# Designing a minibinder for an anti-sigma F factor antagonist

How do you cover a greasy patch while satisfying the charges around it? That is the problem posed by this site on the anti-sigma F factor antagonist from Clostridiaceae. Its helices present isoleucines and glycines, bordered by polar and charged side chains.

Here is the target: MRLNLKTINKTLVITVFGDIDHHSSDEMRERIDRFIDNHSIRNIIFDFTNVNFMDSAGIGVIIGRYRKVSDMDGKVAIVNSRLHVKKLLEISGVHKIVGMYEEMDTAITEM

And here is our 76-residue starting binder: VKLDKARLLAKLRRIDEALGPSGILTRAFRDNDRFSTVSARILLDAIADAFGDESPELREAIREFREAIEEEEARQ

The two are predicted to dock like this:
């Protein structure tokens, strides 16, 4: 699993390459939180274009980041999730608290 | 056998209270039209992975949610 972290204004764009599971989720949380602590971030976009597999550990990463930004009225969005990942988000109910979009430009506009 | 949603939500609300203000987890579960023990298990595993070590209160609330889910799974 590999991460690319960048900002667009106060939005953190997290591009994930590979699987999100119990083995990779700790590194994801640590790197994302360190980035947020060192930058002025309000909103988060997860770009899941290159995510082949996600389990409940990935749901936990999303919920934890939602909690972190919600005190600032920040938003979380997910972009380009594949069918399996989209179904997991829907079954968990997390799609009720984050935005889900097919395109990055749409997610940025809605932030 | 019909899911005891109210019991699961009550346990989930205790987790939200231990996490702080918000009702995040309660909203995700309550507003999910496709309630099932599968949904609850996914949230439980996610919560335990993300927050299981934050406090004794949270560990206990998570344990109670786990037990309620296991009882529902046995009834199904």
């Amino acid at each position: 699993m590999r991460l690319n972290l960048k900002t667009i204004n106060k939005t953190l764009v997290i591009t994930v390459f590979g699987d999100i599971d119990h083995h990779s989720s700790d590194e994801m949380r640590e790197r994302i939180d360190r980035f947020i602590d060192n930058h002025s971030i309000r909103n988060i976009i997860f770009d899941f274009t290159n995510v082949n597999f996600m389990d409940s550990a990935g749901i936990g990463v999303i919920i934890g980041r939602y909690r972190k930004v919600s005190d600032m009225d920040g938003k979380v969005a997910i972009v380009n999730s594949r069918l399996h990942v989209k179904k997991l988000l829907e079954i968990s109910g997390v799609h009720k608290i984050v935005g889900m979009y097919e395109e990055m430009d749409t997610a940025i506009t809605e932030m | 056998v019909k899911l005891d949603k109210a019991r699961l939500l009550a346990k989930l609300r205790r987790i939200d209270e231990a996490l702080g203000p918000s009702g995040i987890l309660t909203r995700a579960f309550r507003d999910n039209d496709r309630f099932s023990t599968v949904s609850a298990r996914i949230l439980l595993d996610a919560i335990a992975d993300a927050f299981g070590d934050e406090s004794p209160e949270l560990r206990e609330a998570i344990r109670e949610f786990r037990e309620a889910i296991e009882e529902e799974e046995a009834r199904q």

The binder's second and third helices cover the patch, with L25 against target I63 and I42 against target L88 and I91. At the edges, binder D49 and E54 form salt bridges with target R29 and R67, respectively.

Each candidate is built on the working design, the best so far, and compared with it. All structures and binding effects are computed, and only experiments could confirm them.

## A28Y+E54M

Computed binding goes down sharply. Binder A28, in helix 2, only grazes target G93, K96 and I97, while the loop residue E54 pairs with target R67. Methionine cannot keep that salt bridge, and tyrosine may be too bulky, but the candidate cannot be placed reliably enough to tell.

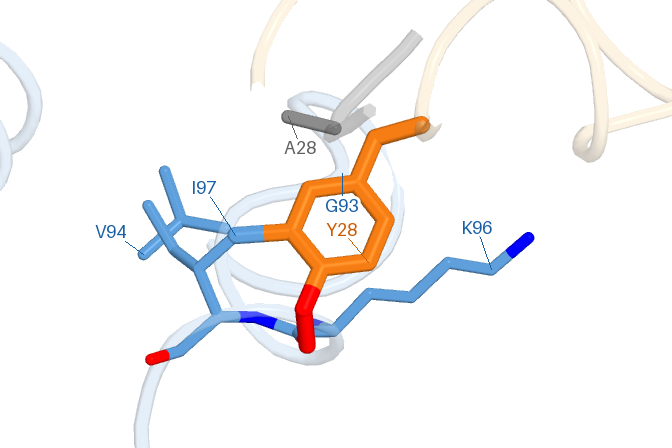
A28Y near target G93, V94, K96 and I97, with the old side chain gray, the new one orange and target residues blue. These views use one predicted model apiece and draw its polar contacts as dashes; the text counts only contacts that most of the models share.

## L43H

The result is a large predicted loss. Binder L43, in helix 3, lightly brushes target I63 and S92. The variant's position is uncertain, but polar histidine may suit this greasy neighborhood poorly, or disturb the binder's own packing.

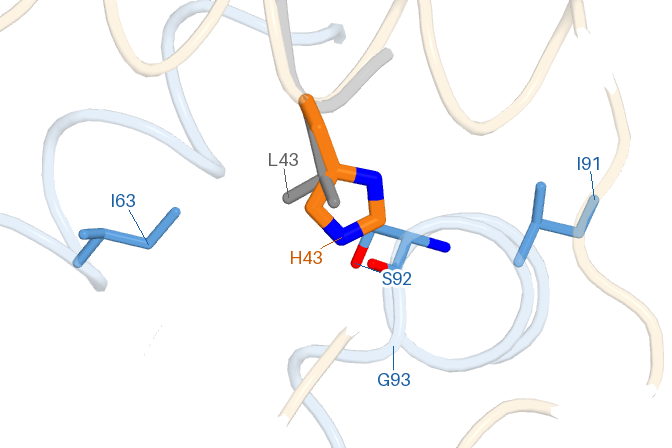
L43H, laid onto the earlier design's pose, near target I63, I91 and S92.

## A28M

Computed binding goes up, and this becomes the working design. Where alanine hardly reaches, methionine settles against target I63, G93, V94 and I97. Its flexible, nonpolar chain probably fills spare room, outweighing a lost hydrogen bond from binder N32 to the backbone of target I91.

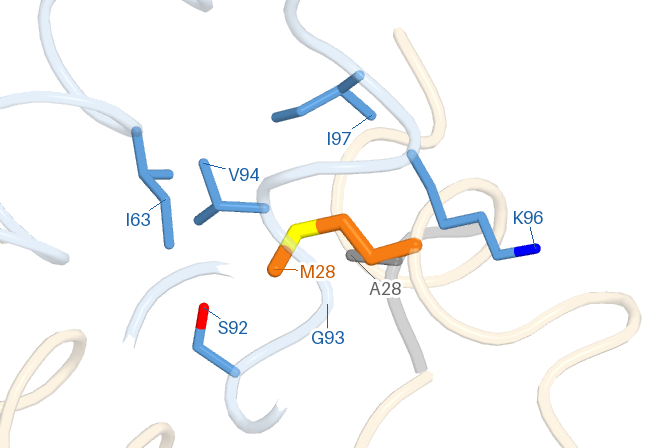
A28M among target I63, G93, V94 and I97.

## S22R+M28F+S39E

Together these bring a large predicted loss. Binder R22, in a loop, gains bonds to target S70 and D73. F28 keeps methionine's partners and adds target S92 and K96. In helix 3, however, E39 loses serine's hydrogen bond to the backbone of target I91. Carboxylate cannot donate that bond and is costly to bury, which may outweigh the added contacts, though no substitution is isolated.

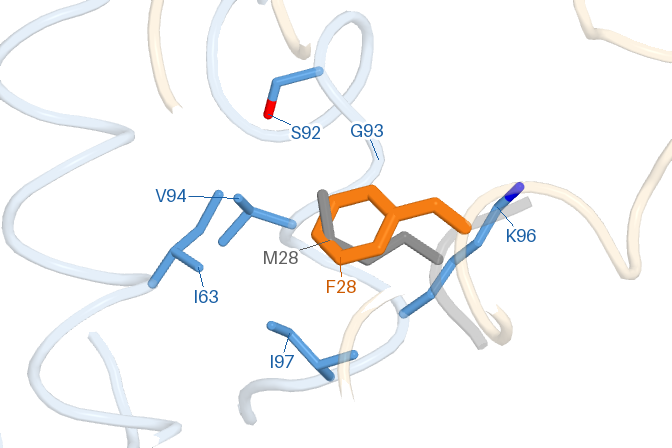
M28F beside target I63, S92, G93, V94, K96 and I97.

## L19H+A46R

Computed binding falls steeply, and no dependable arrangement emerges. Binder L19, in helix 1, normally lies along target R67, and A46, in helix 3, sits against target S56 and I59. Arginine may overcrowd that space, or histidine may replace leucine poorly.

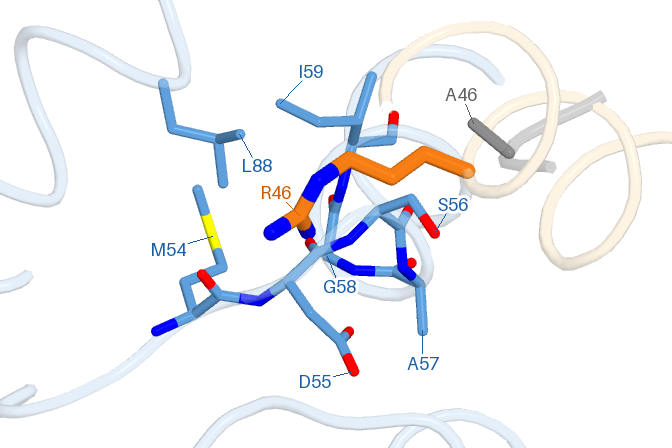
A46R, laid onto the earlier design's pose, near target S56, A57 and I59.

## R27D

This one gives a predicted loss. Binder R27, in helix 2, hydrogen-bonds to target Y66, whereas aspartate merely skims target K96 and I97. The shorter side chain apparently cannot reach the tyrosine, and an opposite charge near the lysine does not compensate.

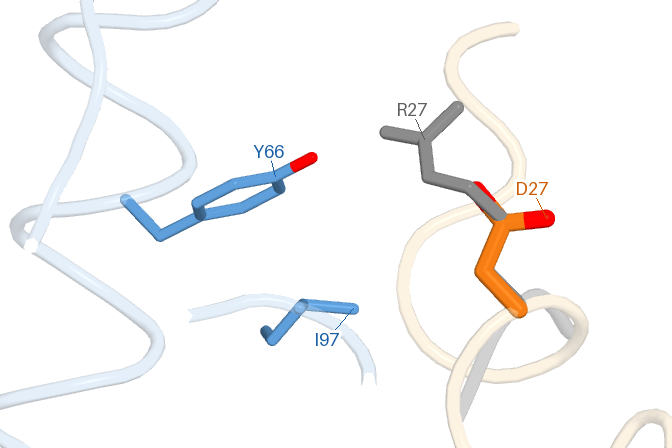
R27D with target Y66 and I97.

## F29A+R34E

We get a predicted gain, and both substitutions carry forward. Binder F29, in helix 2, gives up its contacts with target S92 and G93, while loop position 34 has no lasting contact before or after. Elsewhere, binder N32 regains its bond to the backbone of target I91, and binder I42 meets target S92. Removing the ring may let neighbors settle, although the charge reversal could also contribute.

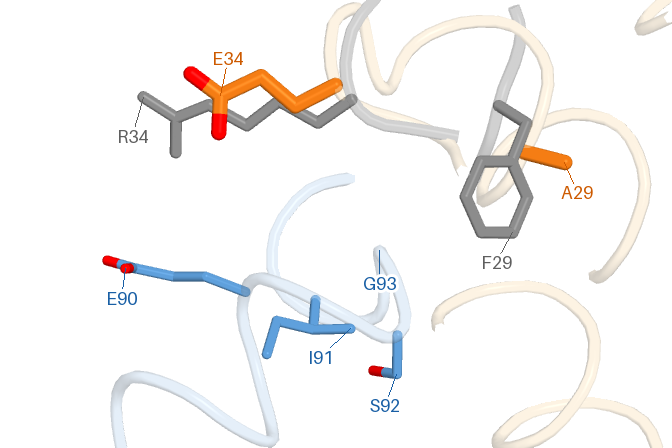
F29A+R34E with target E90, I91, S92 and G93.

## D16N+D49F

Computed binding goes down. Binder position 16, in helix 1, stays off the interface. In helix 3, phenylalanine spreads across target H22, S25, D26, R29, A57 and G60, but surrenders aspartate's hydrogen bond to H22 and salt bridge to R29. Despite a backbone bond to R29, the ring may leave this polar patch unsatisfied.

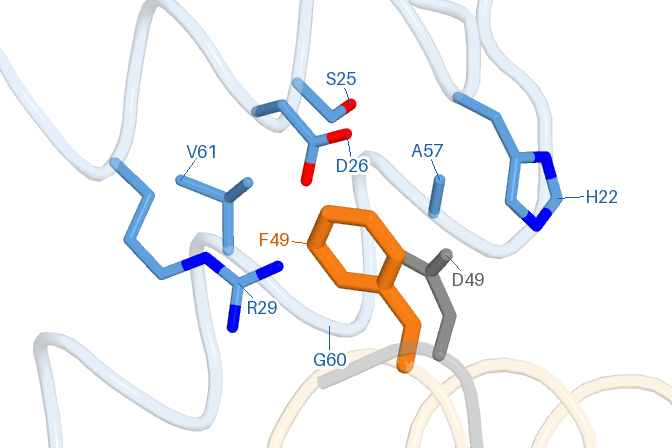
D49F against target H22, S25, D26, R29 and A57.

## I24K

The prediction is a loss. Binder I24, in helix 2, rests against target Y66 and R67; lysine keeps only Y66. Binder R27 also loses its bond to Y66, and binder M28 slips off target I63. Positive charge near R67 plausibly unsettles this stretch.

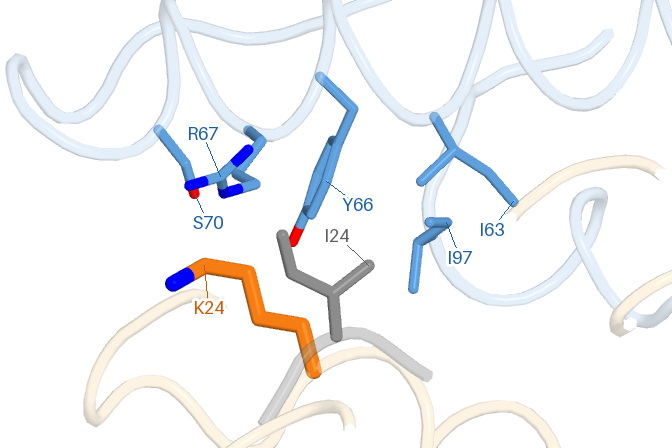
I24K near target I63, Y66 and R67.

## L43H+D49V+F51D

These helix 3 substitutions send computed binding far down. Binder H43 bonds to the backbone of target S92, but V49 loses the salt bridge to target R29. D51 trades phenylalanine's cover of target I63 and G64 for a salt bridge to R67, which binder E54 loses. The new polar contacts seem poor compensation, and L43H already carries a large predicted penalty alone.

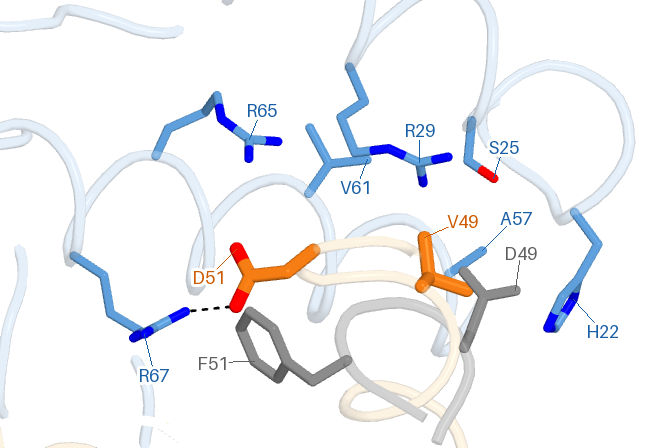
D49V+F51D with target H22, R29, A57 and R67.

## N32L+I42P+L43A

Here we see a large predicted loss, with no trustworthy placement. Leucine cannot make binder N32's side-chain hydrogen bonds, and alanine shortens binder L43 beside target S92. Proline replaces binder I42, which contacts target L88, I91 and S92, and may distort helix 3. Any of these could be responsible.

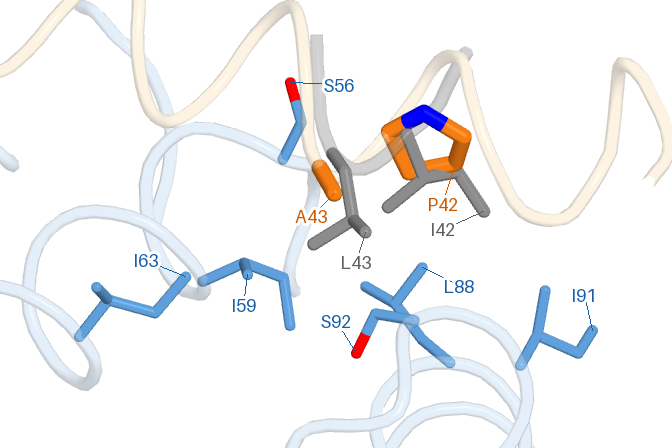
I42P+L43A near target I59, L88, I91 and S92.

## I24K+M28P

Computed binding drops a long way, leaving the geometry unresolved. Lysine at binder position 24 is already unfavorable alone. Proline probably adds to the damage by disrupting helix 2 and removing methionine's reach toward target I63, V94 and I97.

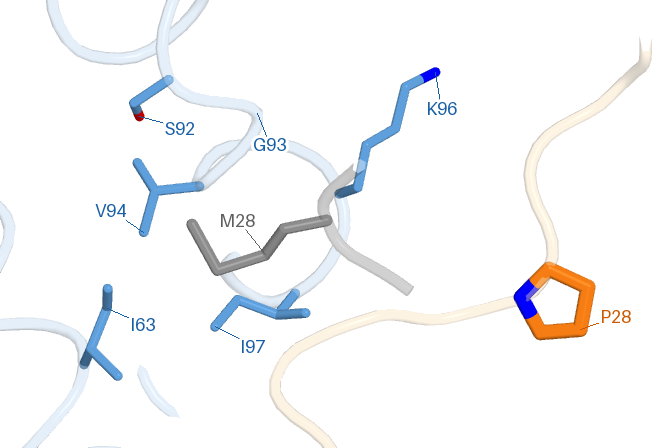
M28P, laid onto the earlier design's pose, near target I63, V94 and I97.

## I24A+N32L

This pair produces a large predicted loss. Binder A24 retains target Y66 but loses R67. Binder L32 still touches target G93, but without asparagine's bond to the backbone of I91. The salt bridge from binder E54 to target R67 also disappears, suggesting that both edges loosen.

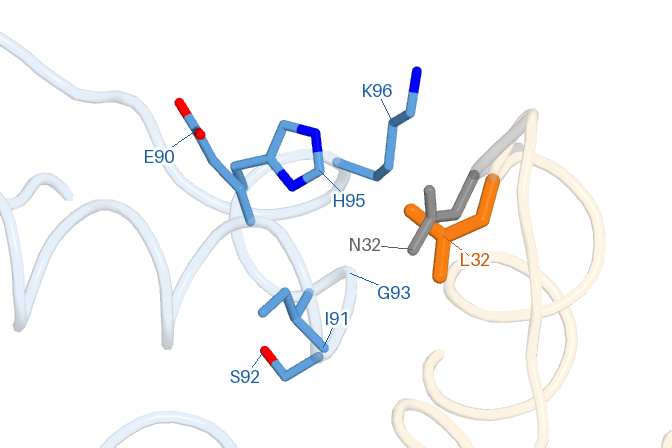
N32L beside target E90, I91, S92 and G93.

## R27Q+M28Y

Computed binding is much weaker, and the binder's position is unclear. Glutamine shortens binder R27, which reaches target Y66 and I97. Tyrosine puts a rigid ring and a hydroxyl where methionine meets nonpolar target residues. Both aromatics tried at position 28 accompany predicted losses, but always alongside other substitutions.

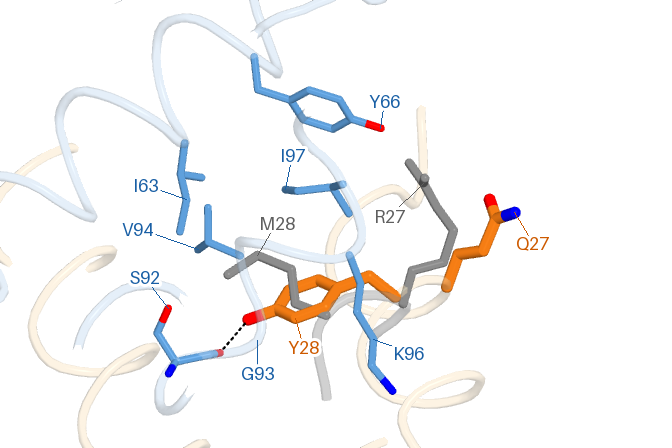
R27Q+M28Y near target I63, Y66, V94 and I97.

## I24T+D45E

Computed binding is essentially unchanged, so the working design stays. Threonine, branched like isoleucine, preserves contact with target Y66 and R67. Binder position 45, in helix 3, only brushes target S56 either way. New hydrogen bonds from binder S22 to target R67 and binder D49 to target S25 may offset the loss of binder E54's salt bridge.

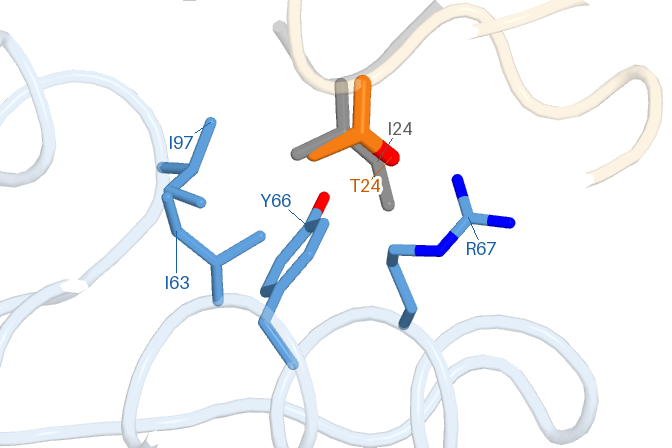
I24T with target Y66 and R67.

## D33P+D49Y+I69V

Computed binding goes up, and all three substitutions are kept. Binder P33, in a loop, just grazes target K96, and position 69, in helix 4, stays clear of the target. Binder Y49 gives up the salt bridge but lies against target H22, S25, R29 and A57, hydrogen-bonding to S25, D26 and R29. Binder F51 adds contact with target R67. Tyrosine's hydroxyl may supply what phenylalanine lacks, though the accompanying substitutions could share the credit.

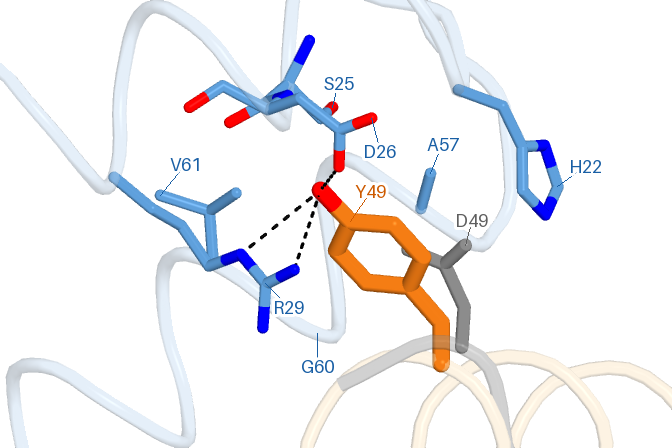
D49Y among target H22, S25, D26, R29 and A57.

## What this target wants from a binder

The best design carries A28M+F29A+D33P+R34E+D49Y+I69V. Its interface is modelled with confidence, and its predicted binding is far better than the starting design's.

Here is its sequence: VKLDKARLLAKLRRIDEALGPSGILTRMARDNPEFSTVSARILLDAIAYAFGDESPELREAIREFREAVEEEEARQ

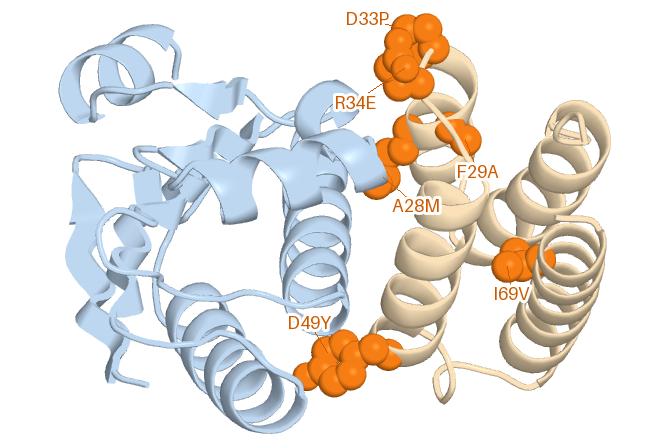
The final complex, with the target pale blue, the binder pale orange and side chains that differ from the start as orange spheres.

In the center, the predictions favor nonpolar side chains that fit the available room. Methionine at binder position 28, facing target I63, V94 and I97, is the clearest case. Binder L25, I42, L43 and F51 complete the hydrophobic surface, with small alanines at 46 and 50.

At the edges, they favor hydrogen-bonding partners: binder R27 for target Y66, and binder N32 and S39 for the target backbone around E90 and I91. Binder E54 pairs with target R67, and binder L19 lies along it. Position 49 appears to need polar capacity, with tyrosine in the best design, and position 24 an uncharged, branched side chain.

The predictions argue against histidine at binder position 43, aspartate at 27 and lysine at 24. With less certainty, they also discourage prolines in the contacting helices, aromatics at 28, arginine at 46, and trading edge hydrogen bonds for hydrophobic bulk.